Client: The target is hydrogenase assembly chaperone HypC/HupF from Gammaproteobacteria.

Target sequence: MCLAIPMQVIAVDDSGLSVRCEARGIEREAGLLMSQGEEIAVGDYVMISLGQVMQKVTAKEAAIAWAHYDEIFAAIDNKHA

Starting minibinder: SSSSSKSEKIEKFEKFLEKAMDELEKLAKEGKIDEFKEYIEENSDEFPEEAEILVELIEEALKEGADEETMEKIRMNMEDFLILMKAAA

The predicted pose of the binder on its target:
Amino acid sequence: MCLAIPMQVIAVDDSGLSVRCEARGIEREAGLLMSQGEEIAVGDYVMISLGQVMQKVTAKEAAIAWAHYDEIFAAIDNKHA
Amino acid sequence: SSSSSKSEKIEKFEKFLEKAMDELEKLAKEGKIDEFKEYIEENSDEFPEEAEILVELIEEALKEGADEETMEKIRMNMEDFLILMKAAA
Repeated sequence: MCLAIPMQVIAVDDSGLSVRCEARGIEREAGLLMSQGEEIAVGDYVMISLGQVMQKVTAKEAAIAWAHYDEIFAAIDNKHA
Repeated sequence: SSSSSKSEKIEKFEKFLEKAMDELEKLAKEGKIDEFKEYIEENSDEFPEEAEILVELIEEALKEGADEETMEKIRMNMEDFLILMKAAA
């Protein structure tokens, strides 16, 4: 299993080799070395794994991914009830 | 309602991860990164479901080898999991 975090690009580094991203108030830097062949711009939604942008996604795809994570963590919490 | 309970759990889990990152660094210096999975299993009594997820992530990272690059991937998986735990409703 490999975690991929859906985030929105809020800045592209001057070098073009990394981006600063945000989701739900949390910021994270990610590299662009694994996303060869795709142009990444401010406002894009991306899946980030192991500090690298893996692919662009739509806003809807990002929202679906977060809904899935919300269900997983809710299920974990329910096991403690 | 559950925000104070979840906030306390997240704080404890974050402290657990800090200790785990220290242990990972120690194991790397000893050439024993592959033993990190066992450390997580033995030290996660308060987080059994979360530990199962972490162990799966560790095993996936170790498929590429037990070296410094793998150590960084494991560290980043733990940070990614913490982000998801903090952000999930």

Consultant: Every structure and binding outcome here is computed, with no experiment behind it.

Client: True or false: swapping the binder's methionine 76 to asparagine and glutamate 79 to phenylalanine would cost it binding.

Consultant: True, a large loss is predicted. Met76 originally rests against the target's Leu50, while Glu79 has no lasting contact. The mutant cannot be placed reliably, so its contacts are unknown. Shorter, polar asparagine may suit leucine poorly, but either swap could be responsible.

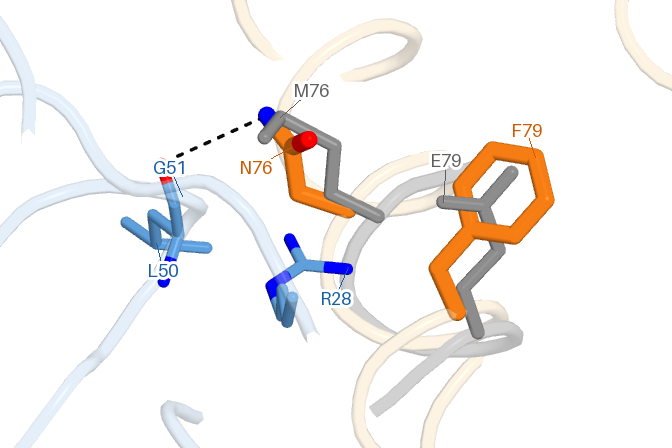
Methionine 76 to asparagine and glutamate 79 to phenylalanine near the target's Arg28, Leu50 and Gly51, with old side chains gray, new ones orange and target residues blue. Only one of the repeated predictions is pictured each time, with dashes for its possible hydrogen bonds; the text follows the consensus of the predictions, so the two can differ.

Client: What consequence do phenylalanine 81 to arginine and isoleucine 83 to methionine have?

Consultant: Predicted binding becomes far weaker, with no dependable bound structure. In the incumbent, still the starting design, Phe81 meets the target's Leu3 and Phe73, and Ile83 its Ile5, Ile26 and Arg28. Putting a charge between nonpolar side chains is a plausible cause, though the swaps are not separated.

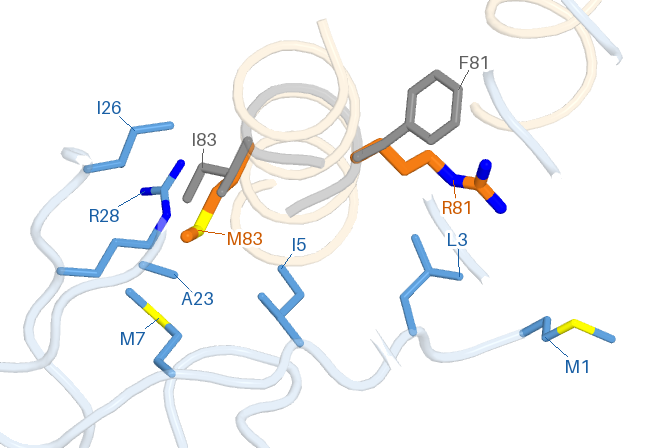
Phenylalanine 81 to arginine and isoleucine 83 to methionine, with the target's Leu3, Ile5, Ile26 and Arg28.

Client: Is the binder worse than the incumbent after glutamate 56 to aspartate and alanine 89 to isoleucine?

Consultant: Yes, it is predicted to bind worse. Glu56 reaches the target's Met1, which the shorter aspartate does not. Ala89 makes a backbone hydrogen bond to the target's Asp70, while Ile89 holds no contact. Either loss could contribute.

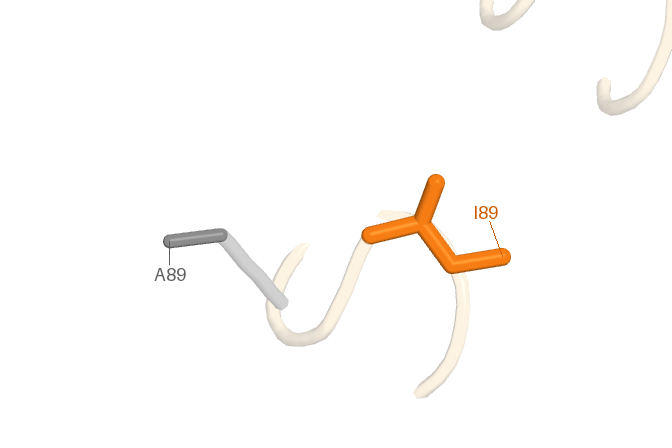
Alanine 89 to isoleucine, with the old binder overlaid on the new pose and no target residue near enough to draw.

Client: Should glutamate 79 to arginine with leucine 84 to phenylalanine be considered a downgrade?

Consultant: Yes, a severe predicted downgrade, leaving the binding arrangement uncertain. Leu84 nestles among the target's Leu3, Ile5, Trp66, Tyr69 and Phe73, where a rigid ring may not fit. Glu79 makes no stable contact, but its charge reversal could also matter.

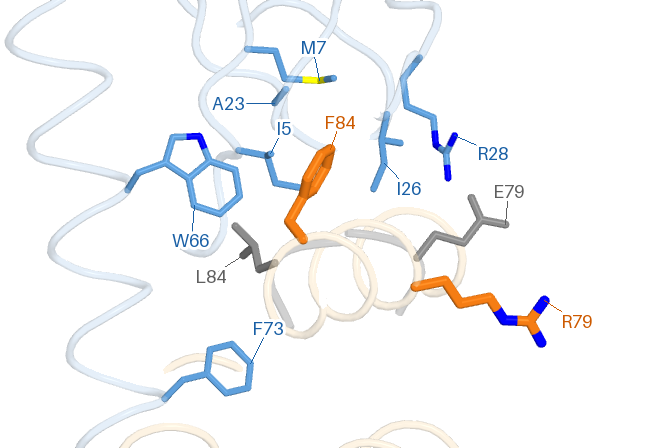
Glutamate 79 to arginine and leucine 84 to phenylalanine, with the target's Ile5, Arg28, Trp66 and Phe73.

Client: Would ordering glutamate 56 to aspartate with glutamate 60 to leucine give me a better binder?

Consultant: No, a worse one is expected. Leu60 leans on the target's Met1, which Glu60 only grazes, and the binder's Lys9 gains a hydrogen bond to the target's His80. However, Asp56 again lets go of Met1. Both mutants carrying it fall behind, which suggests the glutamate's reach matters.

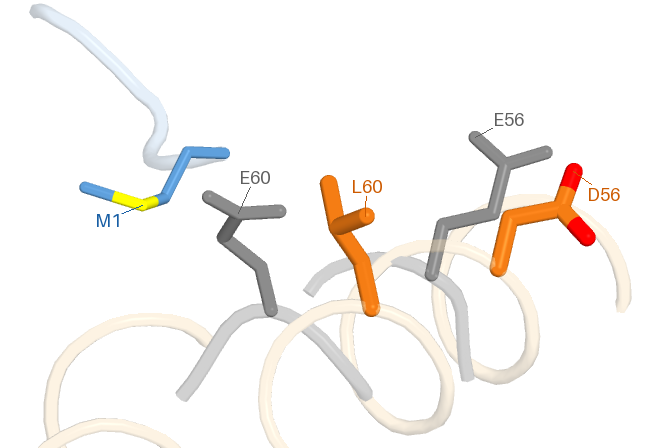
Glutamate 56 to aspartate and glutamate 60 to leucine beside the target's Met1.

Client: Thinking about glutamate 60 to glutamine and phenylalanine 81 to threonine. Worth it?

Consultant: Probably not; binding is predicted to fall. Gln60 settles against the target's Met1, and the bond from Lys9 to His80 appears again. But little Thr81 leaves the target's Phe73 and only brushes its Leu3, probably uncovering nonpolar surface. The binder's Asp80 also loses its hydrogen bond to the target's Leu50 backbone.

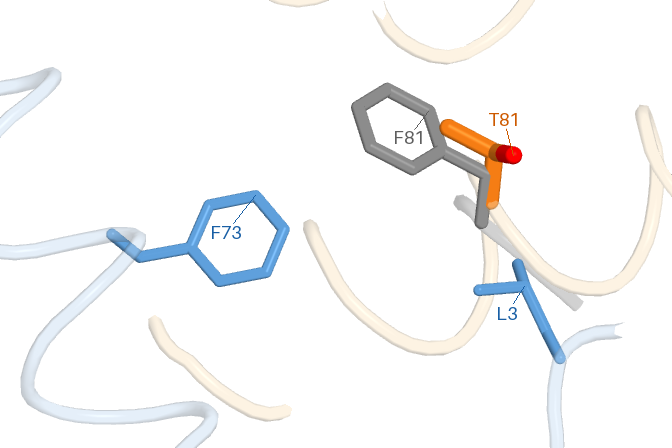
Phenylalanine 81 to threonine near the target's Leu3 and Phe73.

Client: True or false: leucine 57 to phenylalanine with glutamate 60 to proline would cost binding.

Consultant: True, the prediction is weaker. Phe57 keeps leucine's partners, the target's Met1, Cys2 and Leu3, and position 60 still just skims Met1. The binder's Lys6 gains a salt bridge to the target's Asp77, but Asp80 loses its bond to Leu50. Proline, lacking a backbone amide hydrogen, may distort the binder's third helix.

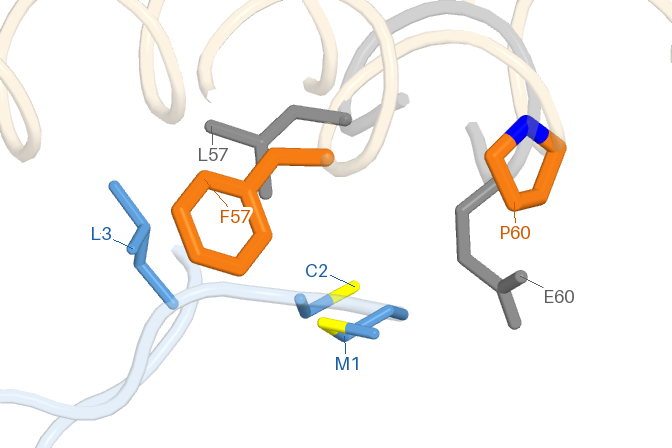
Leucine 57 to phenylalanine and glutamate 60 to proline, with the target's Met1, Cys2 and Leu3.

Client: What do glutamate 68 to leucine and isoleucine 83 to phenylalanine do to binding?

Consultant: Predicted binding becomes stronger, and this mutant becomes the incumbent. Phe83 keeps isoleucine's contacts with the target's Ile5, Ile26 and Arg28 and extends to Met7 and Trp66. The broad ring seems to fill this largely nonpolar patch better. Position 68 stays off the interface, though an indirect contribution remains possible.

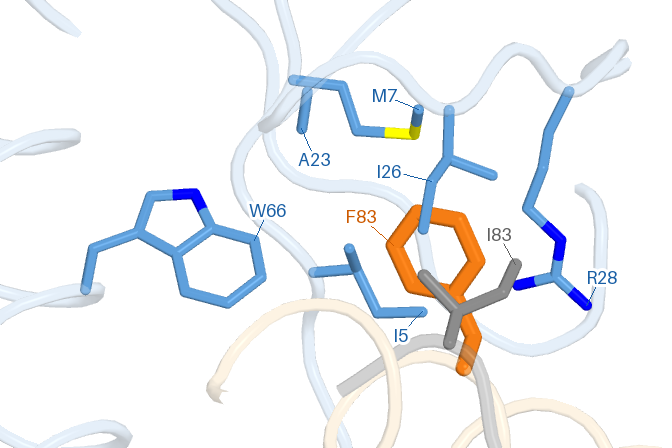
Isoleucine 83 to phenylalanine among the target's Ile5, Met7, Ile26, Arg28 and Trp66.

Client: Is the binder worse after serine 3 to leucine and leucine 84 to isoleucine?

Consultant: No, it is predicted to bind better, and both swaps carry forward. Ile84 retains the target's Leu3, Ile5, Tyr69 and Phe73 but gives up Trp66, while binder position 3 engages nothing either way. The contacts do not explain the gain. Isoleucine's branching may simply fit better here than leucine or the earlier phenylalanine.

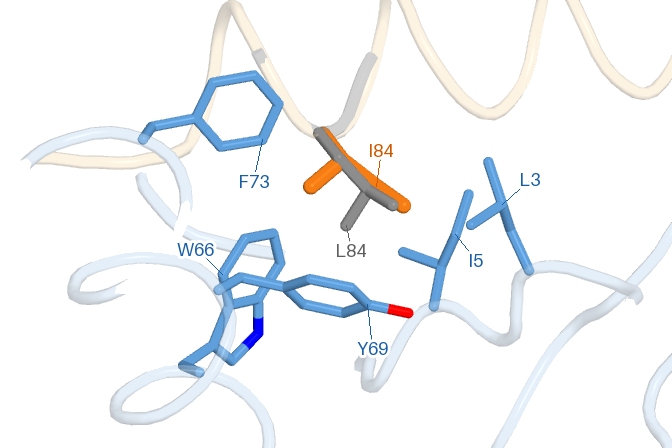
Leucine 84 to isoleucine among the target's Leu3, Ile5, Trp66, Tyr69 and Phe73.

Client: Would aspartate 80 to glycine with alanine 87 to leucine count as a downgrade?

Consultant: Yes, a predicted downgrade. Leu87 keeps alanine's contacts with the target's Arg24 and Trp66 and adds Ile26. Gly80, though, forfeits the salt bridge to the target's Arg28 and the bond to its Leu50 backbone, and hardly reaches Leu3 and Ile5. That probably outweighs the addition, and glycine can loosen a helix. Meanwhile, the binder's Glu49 trades its salt bridge to the target's Lys79 for a hydrogen bond to His80.

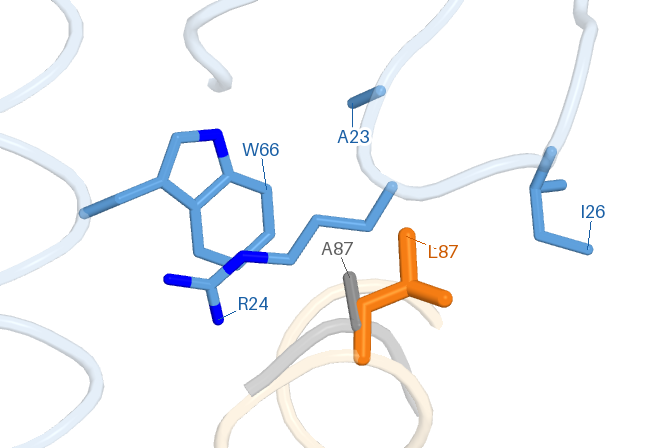
Alanine 87 to leucine near the target's Arg24, Ile26 and Trp66.

Client: Would ordering lysine 9 to arginine with alanine 89 to serine get me a better binder?

Consultant: Yes, a better one is predicted, making it the new incumbent. Arg9 drops lysine's salt bridge to the target's Asp77, but keeps the hydrogen bond to His80 and now lies against that residue. The binder's Lys6 gains contact with Asp77, and Glu49 touches and hydrogen bonds to His80. This fuller polar network may explain the gain. Position 89 is by now disengaged with either residue.

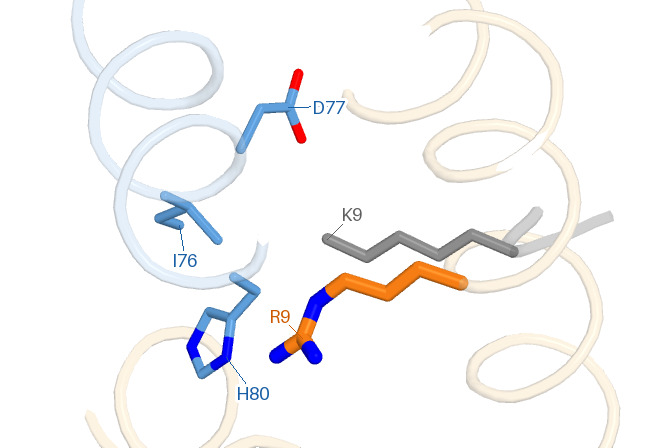
Lysine 9 to arginine near the target's Ile76, Asp77 and His80.

Client: Thinking about glutamate 69 to isoleucine and serine 89 back to alanine. Worth it?

Consultant: Not for binding; no change is expected, so the incumbent stays. Neither position holds on to the target before or after. Since undoing Ser89 appears to cost nothing, Arg9 is the likelier source of the previous gain.

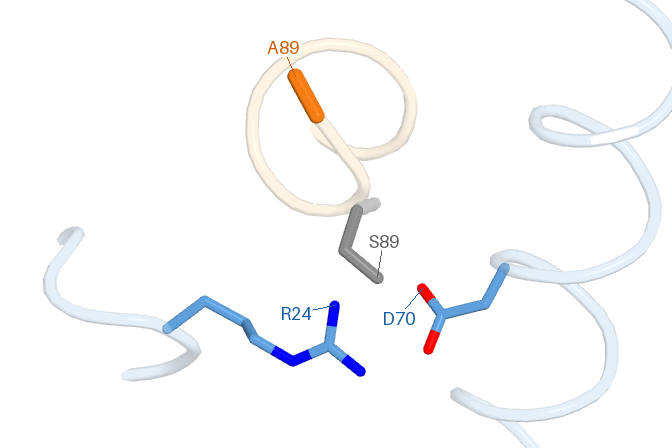
Serine 89 to alanine near the target's Arg24 and Asp70.

Client: True or false: leucine 57 to histidine with glutamate 60 to leucine would cost binding.

Consultant: True, and the predicted loss is large. His57 hydrogen bonds to the target's Met1 backbone and touches Cys2, but abandons Leu3. In this incumbent Glu60 bonds to that same backbone, which leucine's side chain cannot do, and Leu60 scarcely meets Met1. Farther off, the binder's Glu49 loses the target's Ile76 and His80 while Arg9 picks up Ile76, suggesting the binder shifts.

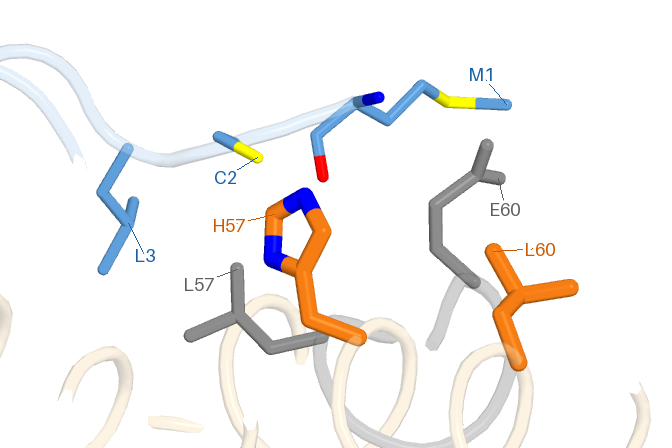
Leucine 57 to histidine and glutamate 60 to leucine, with the target's Met1, Cys2 and Leu3.

Client: What consequence do glutamate 49 to histidine and lysine 73 to leucine have?

Consultant: Binding is predicted to weaken. His49 stays against the target's Ile76 and Lys79, but loses the salt bridge to Lys79 and all contact with His80. Leu73 only grazes the target's Leu50, where the longer lysine rests. Lost charge and lost reach could both count.

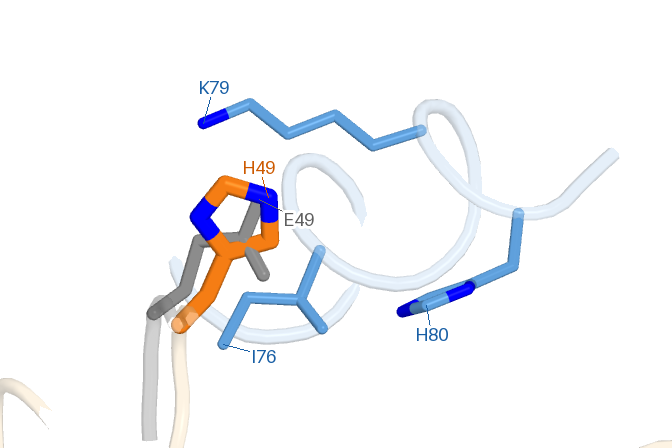
Glutamate 49 to histidine beside the target's Ile76, Lys79 and His80.

Client: Is the binder worse after serine 5 to arginine and glutamate 18 to aspartate?

Consultant: No, predicted binding is about the same, and neither swap is kept. Both sit in the binder's first helix without lasting target contact, before or after, which probably explains the tolerance.

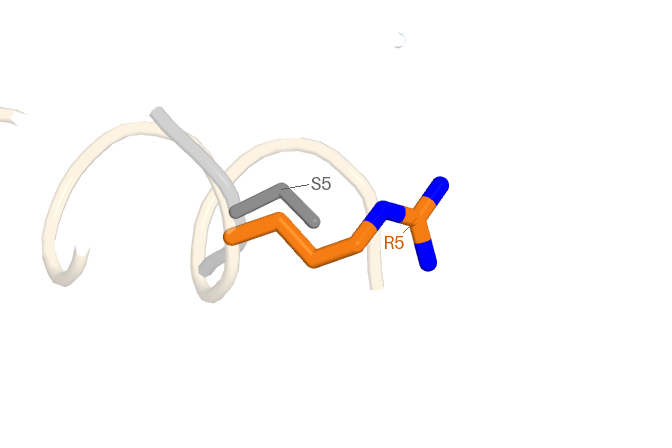
Serine 5 to arginine, with no target residue close enough to show.

Client: Is glutamate 46 to glutamine with methionine 85 to threonine a downgrade?

Consultant: No, the prediction is essentially a lateral move, and the incumbent remains. Loop position 46 stays clear of the target. Thr85 meets the target's Phe73 as methionine does, so this contact apparently needs no long side chain.

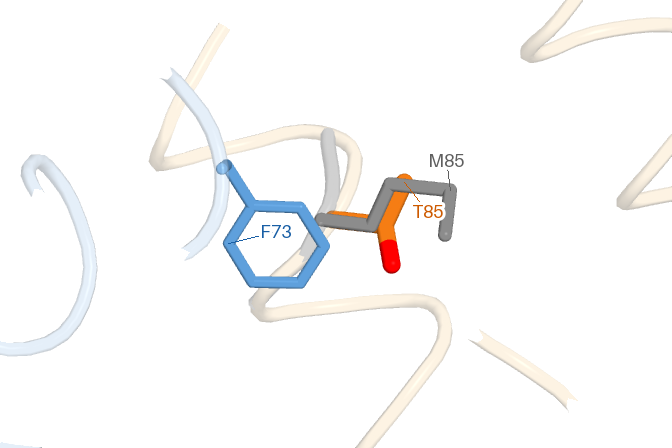
Methionine 85 to threonine beside the target's Phe73.

Client: Would ordering glutamate 49 to leucine with glutamate 60 to isoleucine give me a better binder?

Consultant: No, a worse one is predicted. Leu49 still touches the target's Ile76 and Lys79, but loses the salt bridge and His80, as histidine does. Ile60 touches the target's Met1 without bonding to its backbone, and the binder's Leu57 slips off Met1. Nonpolar contact seems a poor substitute for these polar bonds.

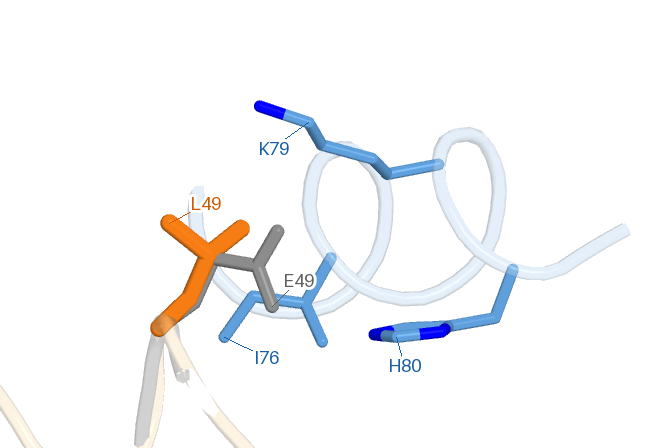
Glutamate 49 to leucine near the target's Ile76, Lys79 and His80.

Client: Which design comes out best?

Consultant: The incumbent carrying Leu3, Arg9, Leu68, Phe83, Ile84 and Ser89. It is predicted to bind far better than the start, with a confidently modelled interface.

Final sequence: SSLSSKSERIEKFEKFLEKAMDELEKLAKEGKIDEFKEYIEENSDEFPEEAEILVELIEEALKEGADLETMEKIRMNMEDFLFIMKAAS

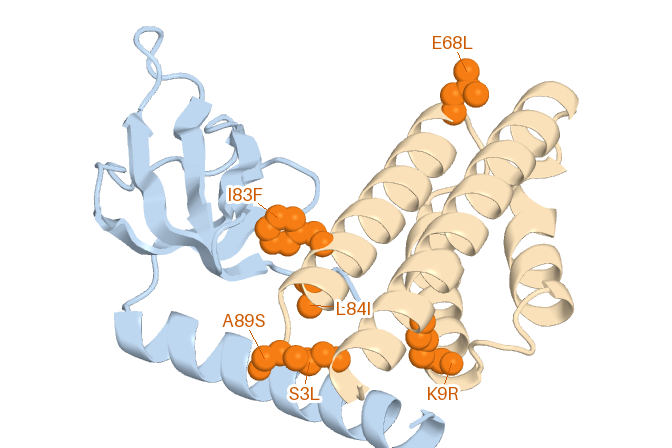
The final complex, with the target pale blue, the binder pale orange and side chains differing from the start as orange spheres.

Client: What does this target want from a binder?

Consultant: The predictions favor a nonpolar face on the binder's fourth helix: Phe81 against the target's Leu3 and Phe73, aromatic Phe83 over its Ile5, Met7 and Ile26, and aliphatic Ile84 by its Leu3, Ile5 and Tyr69. The binder's Lys73 and Met76 cover the target's Leu50, while position 85 tolerates threonine.

Around that core, they favor specific polar partners: binder Asp80 for the target's Arg28 and Leu50 backbone, Glu49 for its Lys79 and His80, Arg9 for His80, and Lys6 for Asp77. At the target's N-terminus, they favor keeping the binder's Glu56, Leu57 and Glu60.

Because the swaps come in pairs, individual blame is inferred. Still, the predictions argue against small or charged residues at 81, a ring at 84, glycine at 80, shortening Glu56, proline at 60, and trading Glu49 or Glu60 for nonpolar side chains.